Target, a DUF5050 domain-containing protein from Providencia: MAIDQTGIQAGTFETFYPTNIVYSVGRKYFFLGHTPQENGYFIYNVTDTGNIDNSKTLHKGKLSFYLSNLQYVQDSVQNKSYLYGYNLNDKTIQLYVVLDNGNIENVYNFKFNAAGMSIRTTSFYVINGVLFYYYQYEKSKEWELFTVKILGTA

Starting minibinder: MSLFDKNKEIVVVFALELPDGKVVLVIFYDDGSWSAFISDDGKHFEYIESGKGNRVRIPLDDGRILEITR

This is the structural model for those sequences.
């Protein structure tokens, strides 16, 4: 397959998505746009040529909060994908699992505050179902790792 | 009663909201101790237990165990 790179790819959305992200499930790619209006999100297909196909909304919904940032993480051991984001005013981390059809589902919301931490030097990741929250103290070379897991079956 | 022990300095506050709306709250203090609480509505908290060390294990209503390590 050859990719045609002789033109500019452009389009128009129905609204502005200040927070957005592209992610994959298997061989399929998805674009999620997130807007402050009612904390809404809209998901579109990304074509094999990389274009965002906003002619049809694949999924839509609302998040619990407007999130100014979203990040994609993979748990390669369990073969699960996640989006996580911050609500900076409430210091809440929201974790969403990415479903096979590209939609998302909230799994956990948690607050975390360590005296002297810097929110700007944090990382969140998932390995074999264990949640890791890395943070560094403000103006320090010291860091800590906070882990959360749920054992057993419901 | 106050959720916080006034004789100790708080170093970490952690809260986890479960899918059923219950909230588990764990407060870690500078002496290495911790206290755990649970709420059905995120507003009224009931004491569960306290302990010492860097690993907290909280049994959940459905038989699972929430484990936190710092």
């Amino acid at each position: 397959m050859a990719i045609d790179q002789t033109g500019i790819q452009a389009g128009t959305f129905e609204t502005f998505y200040p927070t957005n992200i592209v992610y994959s499930v298997g061989r399929k790619y998805f674009f999620l746009g997130h807007t402050p209006q009612e904390n809404g999100y809209f998901i579109y297909n990304v074509t094999d040529t990389g274009n965002i196909d906003n002619s049809k909304t694949l999924h839509k919904g609302k998040l619990s909060f407007y999130l100014s940032n979203l990040q994609y993480v993979q748990d390669s051991v369990q073969n699960k994908s996640y989006l996580y984001g911050y609500n900076l005013n409430d210091k809440t981390i929201q974790l969403y699992v990415v479903l096979d059809n590209g939609n998302i589902e909230n799994v956990y919301n948690f607050k975390f505050n360590a005296a002297g931490m810097s929110i700007r030097t944090t990382s969140f990741y998932v390995i074999n179902g264990v949640l890791f929250y890395y943070y560094q103290y403000e103006k320090s070379k010291e860091w800590e790792l906070f882990t959360v897991k749920i054992l057993g079956t419901a | 009663m106050s959720l916080f022990d006034k004789n100790k300095e708080i170093v970490v506050v952690f809260a986890l909201e479960l899918p059923d709306g219950k909230v588990v709250l764990v407060i870690f203090y500078d002496d290495g101790s911790w206290s755990a609480f649970i709420s059905d509505d995120g507003k009224h908290f009931e004491y569960i237990e306290s302990g010492k060390g860097n690993r907290v294990r909280i049994p959940l209503d459905d038989g699972r165990i929430l484990e936190i390590t710092r």

All structures and binding changes described here were predicted by computation, and none was observed experimentally.

## Variant 1: V11K, F14I

Predicted binding strength for the V11K/F14I variant seemed level with the starting design, which remained the parent sequence. Binder K11 kept valine's backbone hydrogen bond to target A115. Further along the binder's first strand, I14 still touched target F110 and F146 but exchanged V148 for F112, possibly an even trade of hydrophobic contacts.

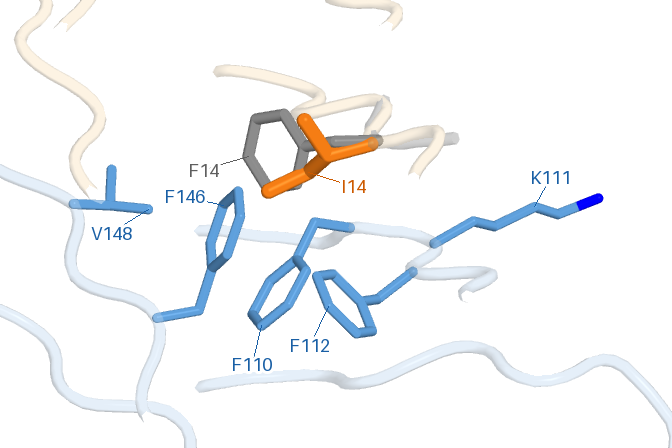
F14I, with the old side chain in gray, the new in orange, and target F110, K111, F112, F146 and V148 in blue. These views use one predicted model apiece and draw its polar contacts as dashes; the text counts only contacts that most of the models share.

## Variant 2: A15E, E17S

Computationally, the binder carrying A15E and E17S bound far more favorably than the parent sequence, and both mutations were carried forward. These first-strand positions kept their backbone hydrogen bonds to target K111 and N109, respectively, while binder P19 gained packing against target N106 and V107. Moving the negative charge beside the target's lysine may have helped, although no salt bridge appeared there.

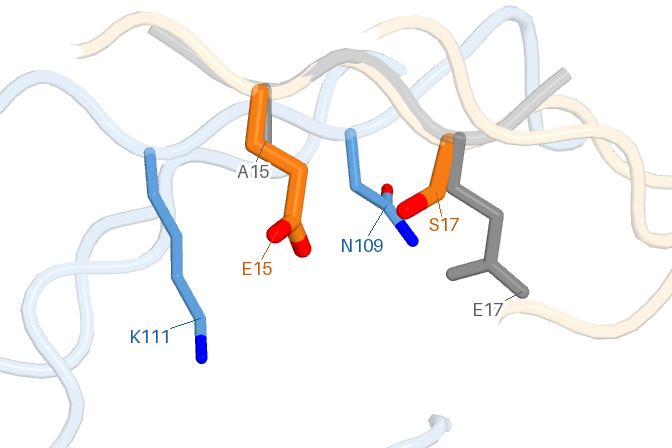
A15E and E17S opposite target N109 and K111.

## Variant 3: L16F, E67K

Carrying L16F and E67K, the modelled complex appeared less stable than that of the parent sequence. Binder F16 reached beyond target Y108 to F110, V148 and I150. In the binder's sixth strand, K67 kept the backbone bond to target K149 but brought like charges together, which may have outweighed the added packing.

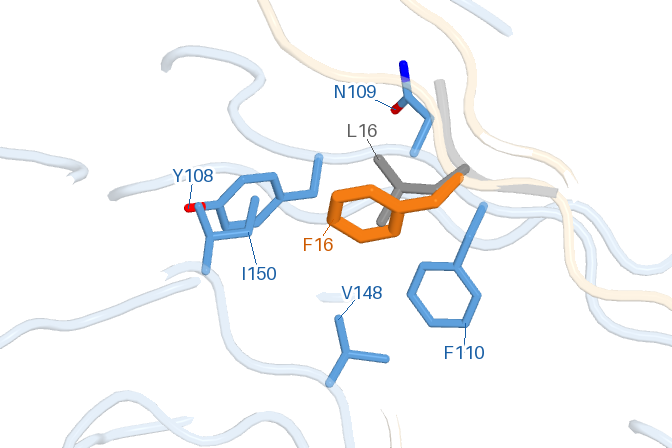
L16F among target Y108, F110, V148 and I150.

## Variant 4: E15A, E67Q

Predicted binding for the E15A/E67Q variant was far weaker than for the parent sequence. The backbone bonds to target K111 and K149 survived, but each mutation removed a negative charge beside one of these lysines, suggesting lost electrostatic attraction. Binder P19 also lost its packing on target N106 and V107.

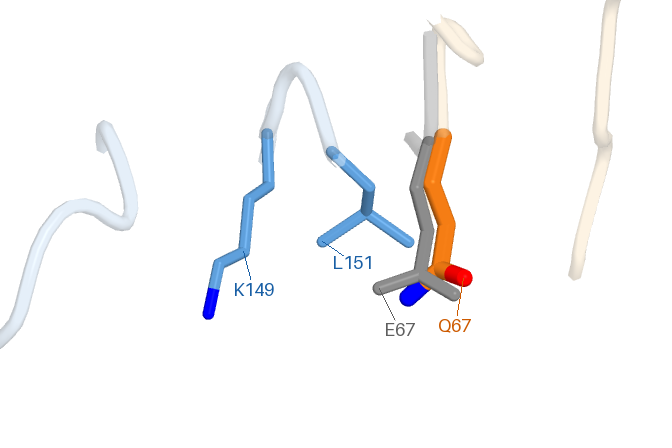
E67Q beside target K149 and L151.

## Variant 5: V13W, R64H

In the model, the binder carrying V13W and R64H bound much less favorably than the parent sequence. First-strand W13 kept its backbone bond to target N113 and added packing there and on K111. Sixth-strand H64 touched target G152 instead of A154, which binder D62 also left. A looser hold on the target's C-terminal end may have contributed.

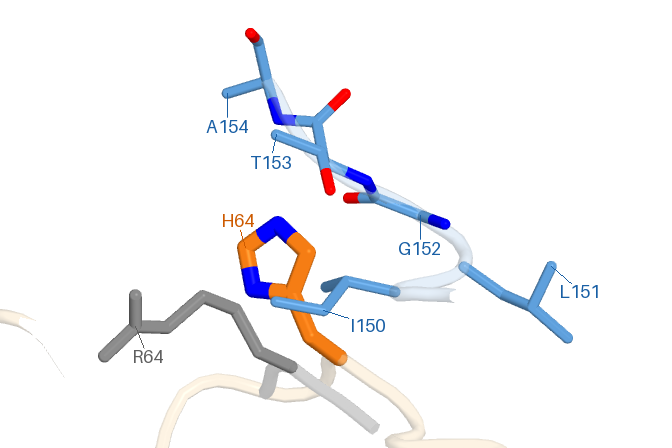
R64H along target I150 to A154.

## Variant 6: E15N, R70H

With E15N and R70H, the predicted complex looked far less stable than with the parent sequence. Binder H70 stayed against target F146 and formed hydrogen bonds to Y135 and E144. Binder N15 retained the backbone bond to target K111 but, like alanine earlier, lacked the complementary charge. The two mutations' effects could not be separated.

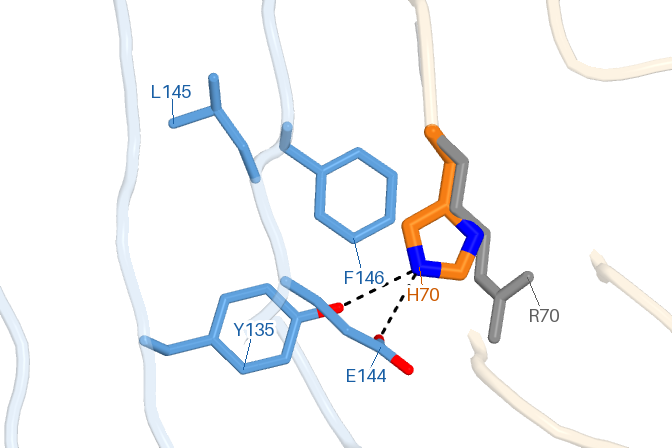
R70H near target Y135, E144 and F146.

## Variant 7: V12N, E67R

Expected binding strength for the V12N/E67R variant fell far below the parent sequence, and the binder could not be placed reliably. Previously, binder V12 had rested on target F112, and binder E67 had paired with target K149. A polar group beside the aromatic ring and a positive charge beside the lysine were both plausible liabilities.

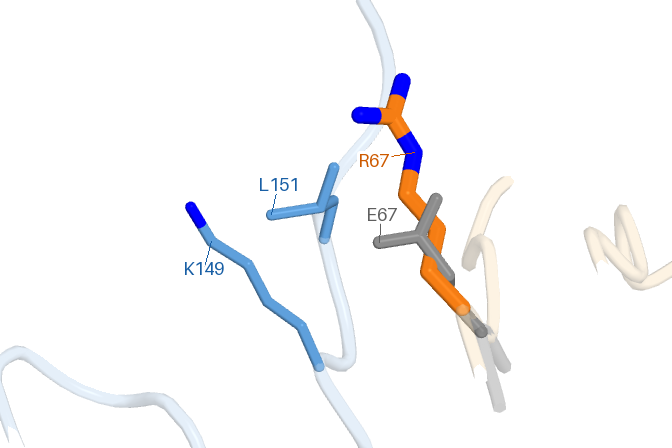
E67R with target K149 and L151.

## Variant 8: L16F, D62V

Computationally, the binder carrying L16F and D62V bound comparably to the parent sequence, which was retained. Binder F16 kept target Y108 and added V148 and I150. The loop mutation D62V gave up contact with target A154, while neighboring binder G63 gained a backbone bond to target T153. Gains and losses may have cancelled.

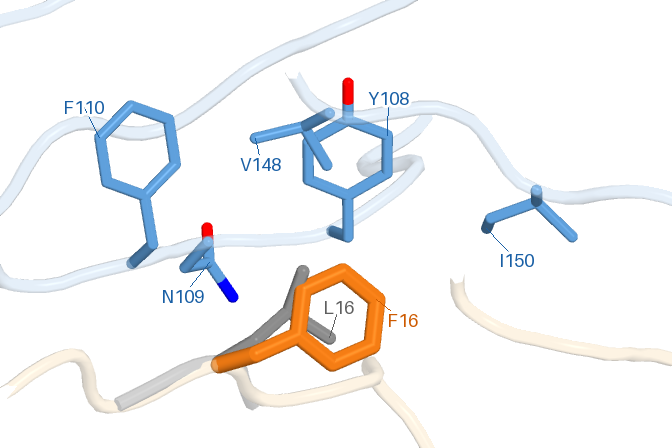
L16F facing target Y108, F110, V148 and I150.

## Variant 9: V13Q, P19L

Carrying V13Q and P19L, the computed complex appeared less stable than that of the parent sequence. Binder Q13 preserved the backbone bond to target N113. In the loop after the binder's first strand, L19 only grazed target N106 and V107, where proline had packed, suggesting that the rigid ring fitted better.

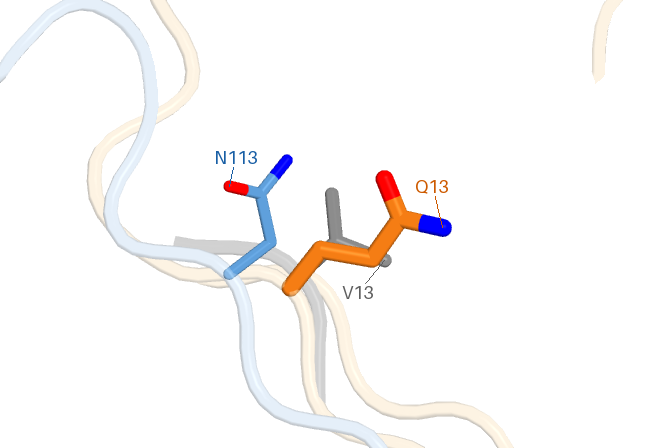
V13Q opposite target N113.

## Variant 10: V12T, F14L

Predicted binding strength for the V12T/F14L variant was much lower than for the parent sequence. Binder T12 shifted from target F112 to F146, and binder L14 kept target F146 but lost F110 and V148. The polar threonine and smaller leucine probably covered this hydrophobic patch less well.

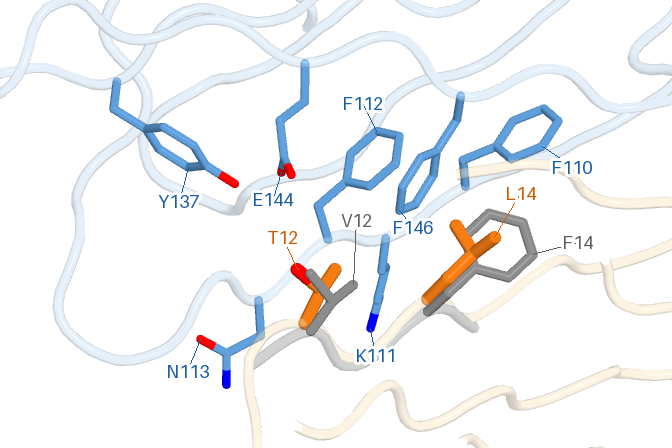
F14L and V12T near target F110, F112, Y137 and F146.

## Variant 11: R64A, R70E

The binder carrying R64A and R70E was computed to bind far less favorably than the parent sequence, with no dependable bound arrangement. R64A removed the long side chain that had lain along target I150, T153 and A154. R70E replaced a packing partner of target F146 with an acid that target E144 might repel.

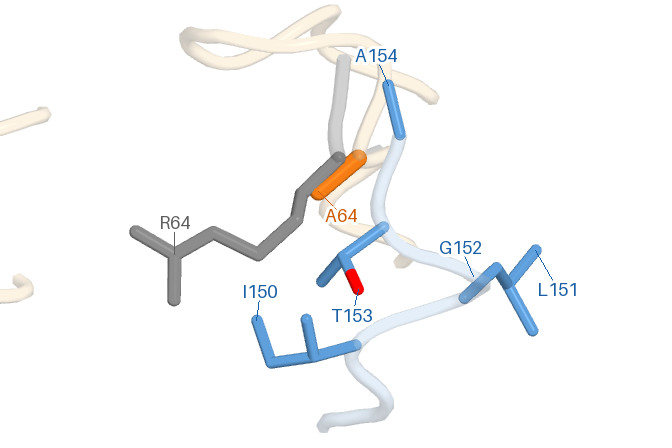
R64A with target I150 to A154.

## Variant 12: F28V, D62E

With F28V and D62E, the modelled complex appeared much less stable than with the parent sequence. In the binder's second strand, V28 scarcely reached target F146, on which phenylalanine had packed. Binder E62 and R64 both lost target A154. Either the missing aromatic contact or the loosened target tail could have mattered.

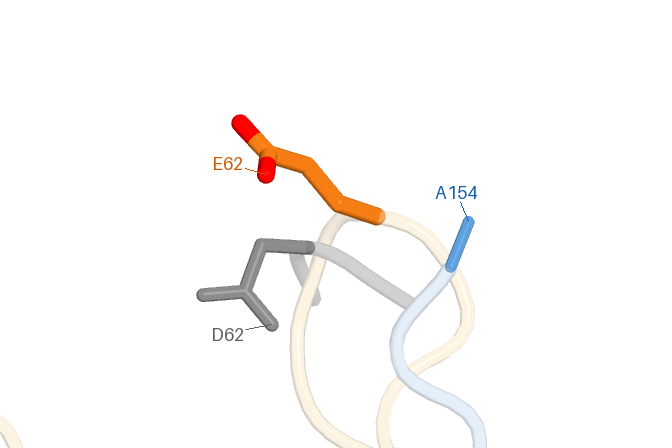
D62E with target A154.

## Variant 13: V12F, S17V

Computed binding for the V12F/S17V variant seemed far weaker than for the parent sequence. Binder F12 extended from target F112 to N113, A114 and Y135, and binder V17 kept the backbone bond to target N109. However, binder P19, D62 and I65 lost packing, so the extra bulk may have disturbed the fit elsewhere.

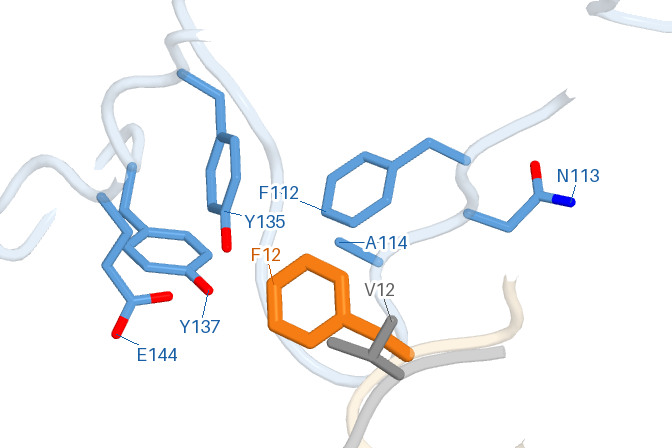
V12F among target F112, N113, A114 and Y135.

## Variant 14: L16F, R64K

Computationally, the binder carrying L16F and R64K bound much less favorably than the parent sequence. Binder F16 added target F110, L131 and V148 to its Y108 contact, whereas binder K64 kept target I150 but lost T153 and A154. Since L16F had been tolerated in variant 8, R64K was the likelier cause, suggesting that positive charge alone could not replace arginine.

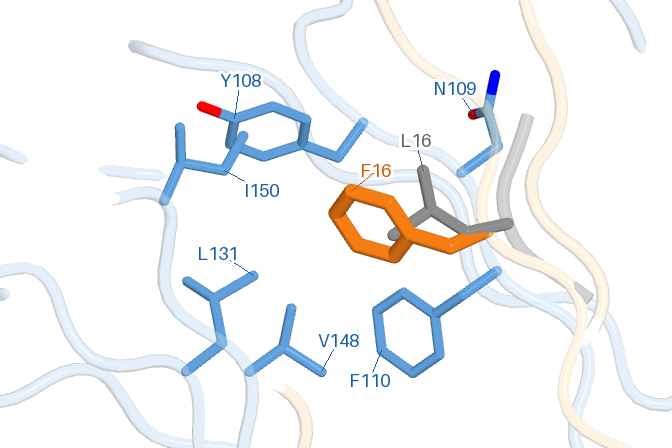
L16F near target Y108, F110, L131 and V148.

## Variant 15: V13T, F28V

Carrying V13T and F28V, the predicted complex appeared far less stable than that of the parent sequence. Binder T13 supplemented its backbone bond to target N113 with another hydrogen bond. Binder V28 again fell short of target F146, and binder F14 lost that contact too. Both F28V variants thus pointed to aromatic packing, though neither isolated the mutation.

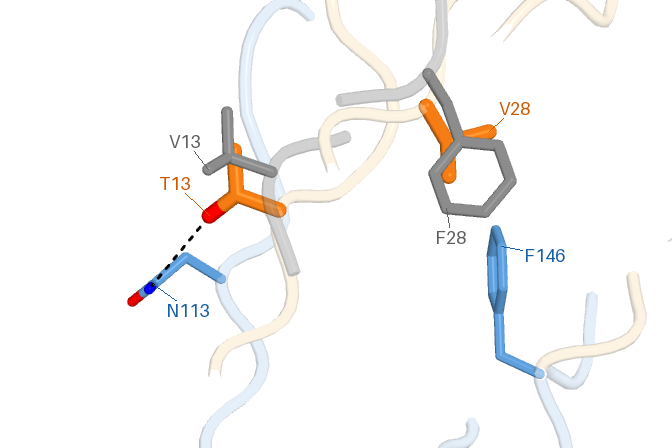
V13T and F28V with target N113 and F146.

## Variant 16: R64W, E67L

Predicted binding strength for the R64W/E67L variant was far below the parent sequence, and its placement was too uncertain to assign contacts. Rigid tryptophan may have fitted poorly where arginine had followed target I150, T153 and A154. Leucine also removed the negative charge beside target K149.

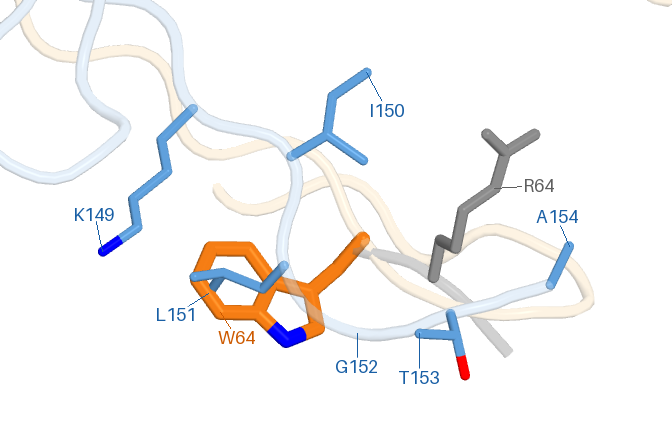
R64W, overlaid on the parent sequence's pose, with target K149 to A154.

## Variant 17: L18F, N54K

In the model, the binder carrying L18F and N54K bound more favorably than the parent sequence, and both mutations were carried forward. First-strand L18 had only brushed target V107, Y108 and I150, whereas the larger F18 packed against I150, as binder L66 now did too. Binder loop position 54 made no lasting target contact before or after, so fuller hydrophobic packing was the likelier explanation.

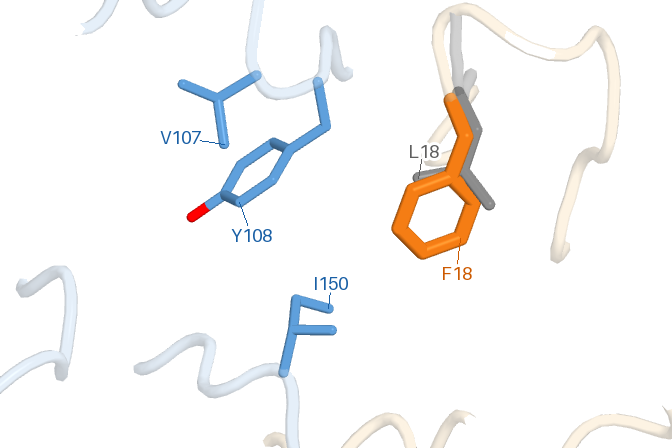
L18F near target V107, Y108 and I150.

## Variant 18: V12N, F14M

With V12N and F14M, the computed complex looked far less stable than with the new parent sequence. Binder N12 still touched target F112, but with a polar side chain. Binder M14 kept target F146 and traded F110 and V148 for F112. Both mutations may have weakened the match to this aromatic surface.

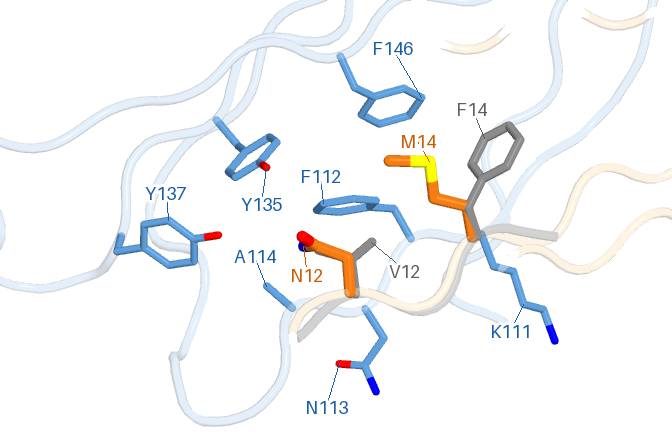
F14M and V12N near target F112, Y135, Y137 and F146.

## Variant 19: F14N, L16I

Expected binding for the F14N/L16I variant was much weaker than for the parent sequence. Binder I16 preserved leucine's contacts with target Y108 and F110, while binder N14 lost target F110 and V148, keeping only F146. The small polar residue on a hydrophobic patch was probably the larger cost.

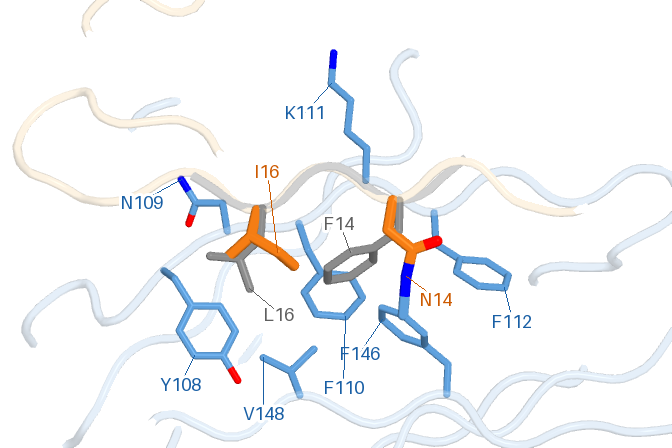
F14N and L16I with target Y108, F110, F146 and V148.

## Final design

The best design carried A15E, E17S, L18F and N54K and was predicted to bind far better than the starting minibinder.

Final sequence: MSLFDKNKEIVVVFELSFPDGKVVLVIFYDDGSWSAFISDDGKHFEYIESGKGKRVRIPLDDGRILEITR

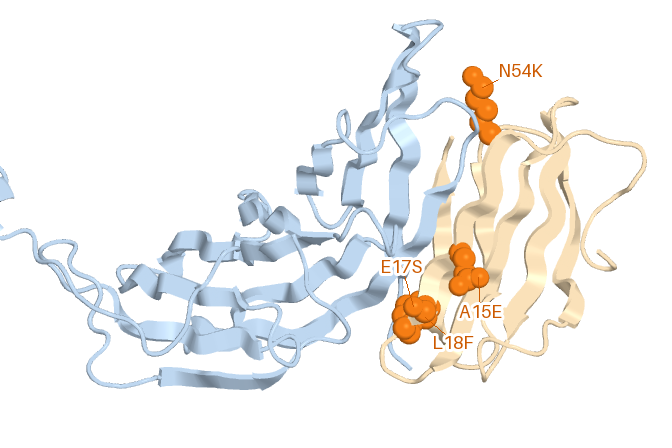
The final complex, with the target in pale blue, the binder in pale orange and the mutated side chains as orange spheres.

## What the target wants

The predictions favored a binder that paired with two target strands through its backbone. Binder V13, E15 and S17 bonded to target N113, K111 and N109, while binder I65, E67 and T69 bonded to target L151, K149 and T147. Because mutations came in pairs, individual side-chain preferences remained inferences.

Between these strands, the predictions favored hydrophobic coverage: binder V12 on target F112, F14 across target F110, F146 and V148, L16 on target Y108 and F110, F18 on target I150, and F28 on target F146. Isoleucine at binder position 14 and phenylalanine at 16 were each tolerated in one pairing. Around this core, the preferred binder residues were acidic E15 and E67 beside the target's lysines, P19 against target N106 and V107, R64 along the target's tail, and R70 in a salt bridge with target E144.

The changes to avoid, according to the predictions, were polar residues at binder positions 12 and 14, bulky rings at 12 and 13, a small side chain at 28, loss of negative charge at 15 or 67, and replacement of P19, R64 or R70. Extra local contacts often failed to improve predicted binding when packing or charge complementarity was lost elsewhere.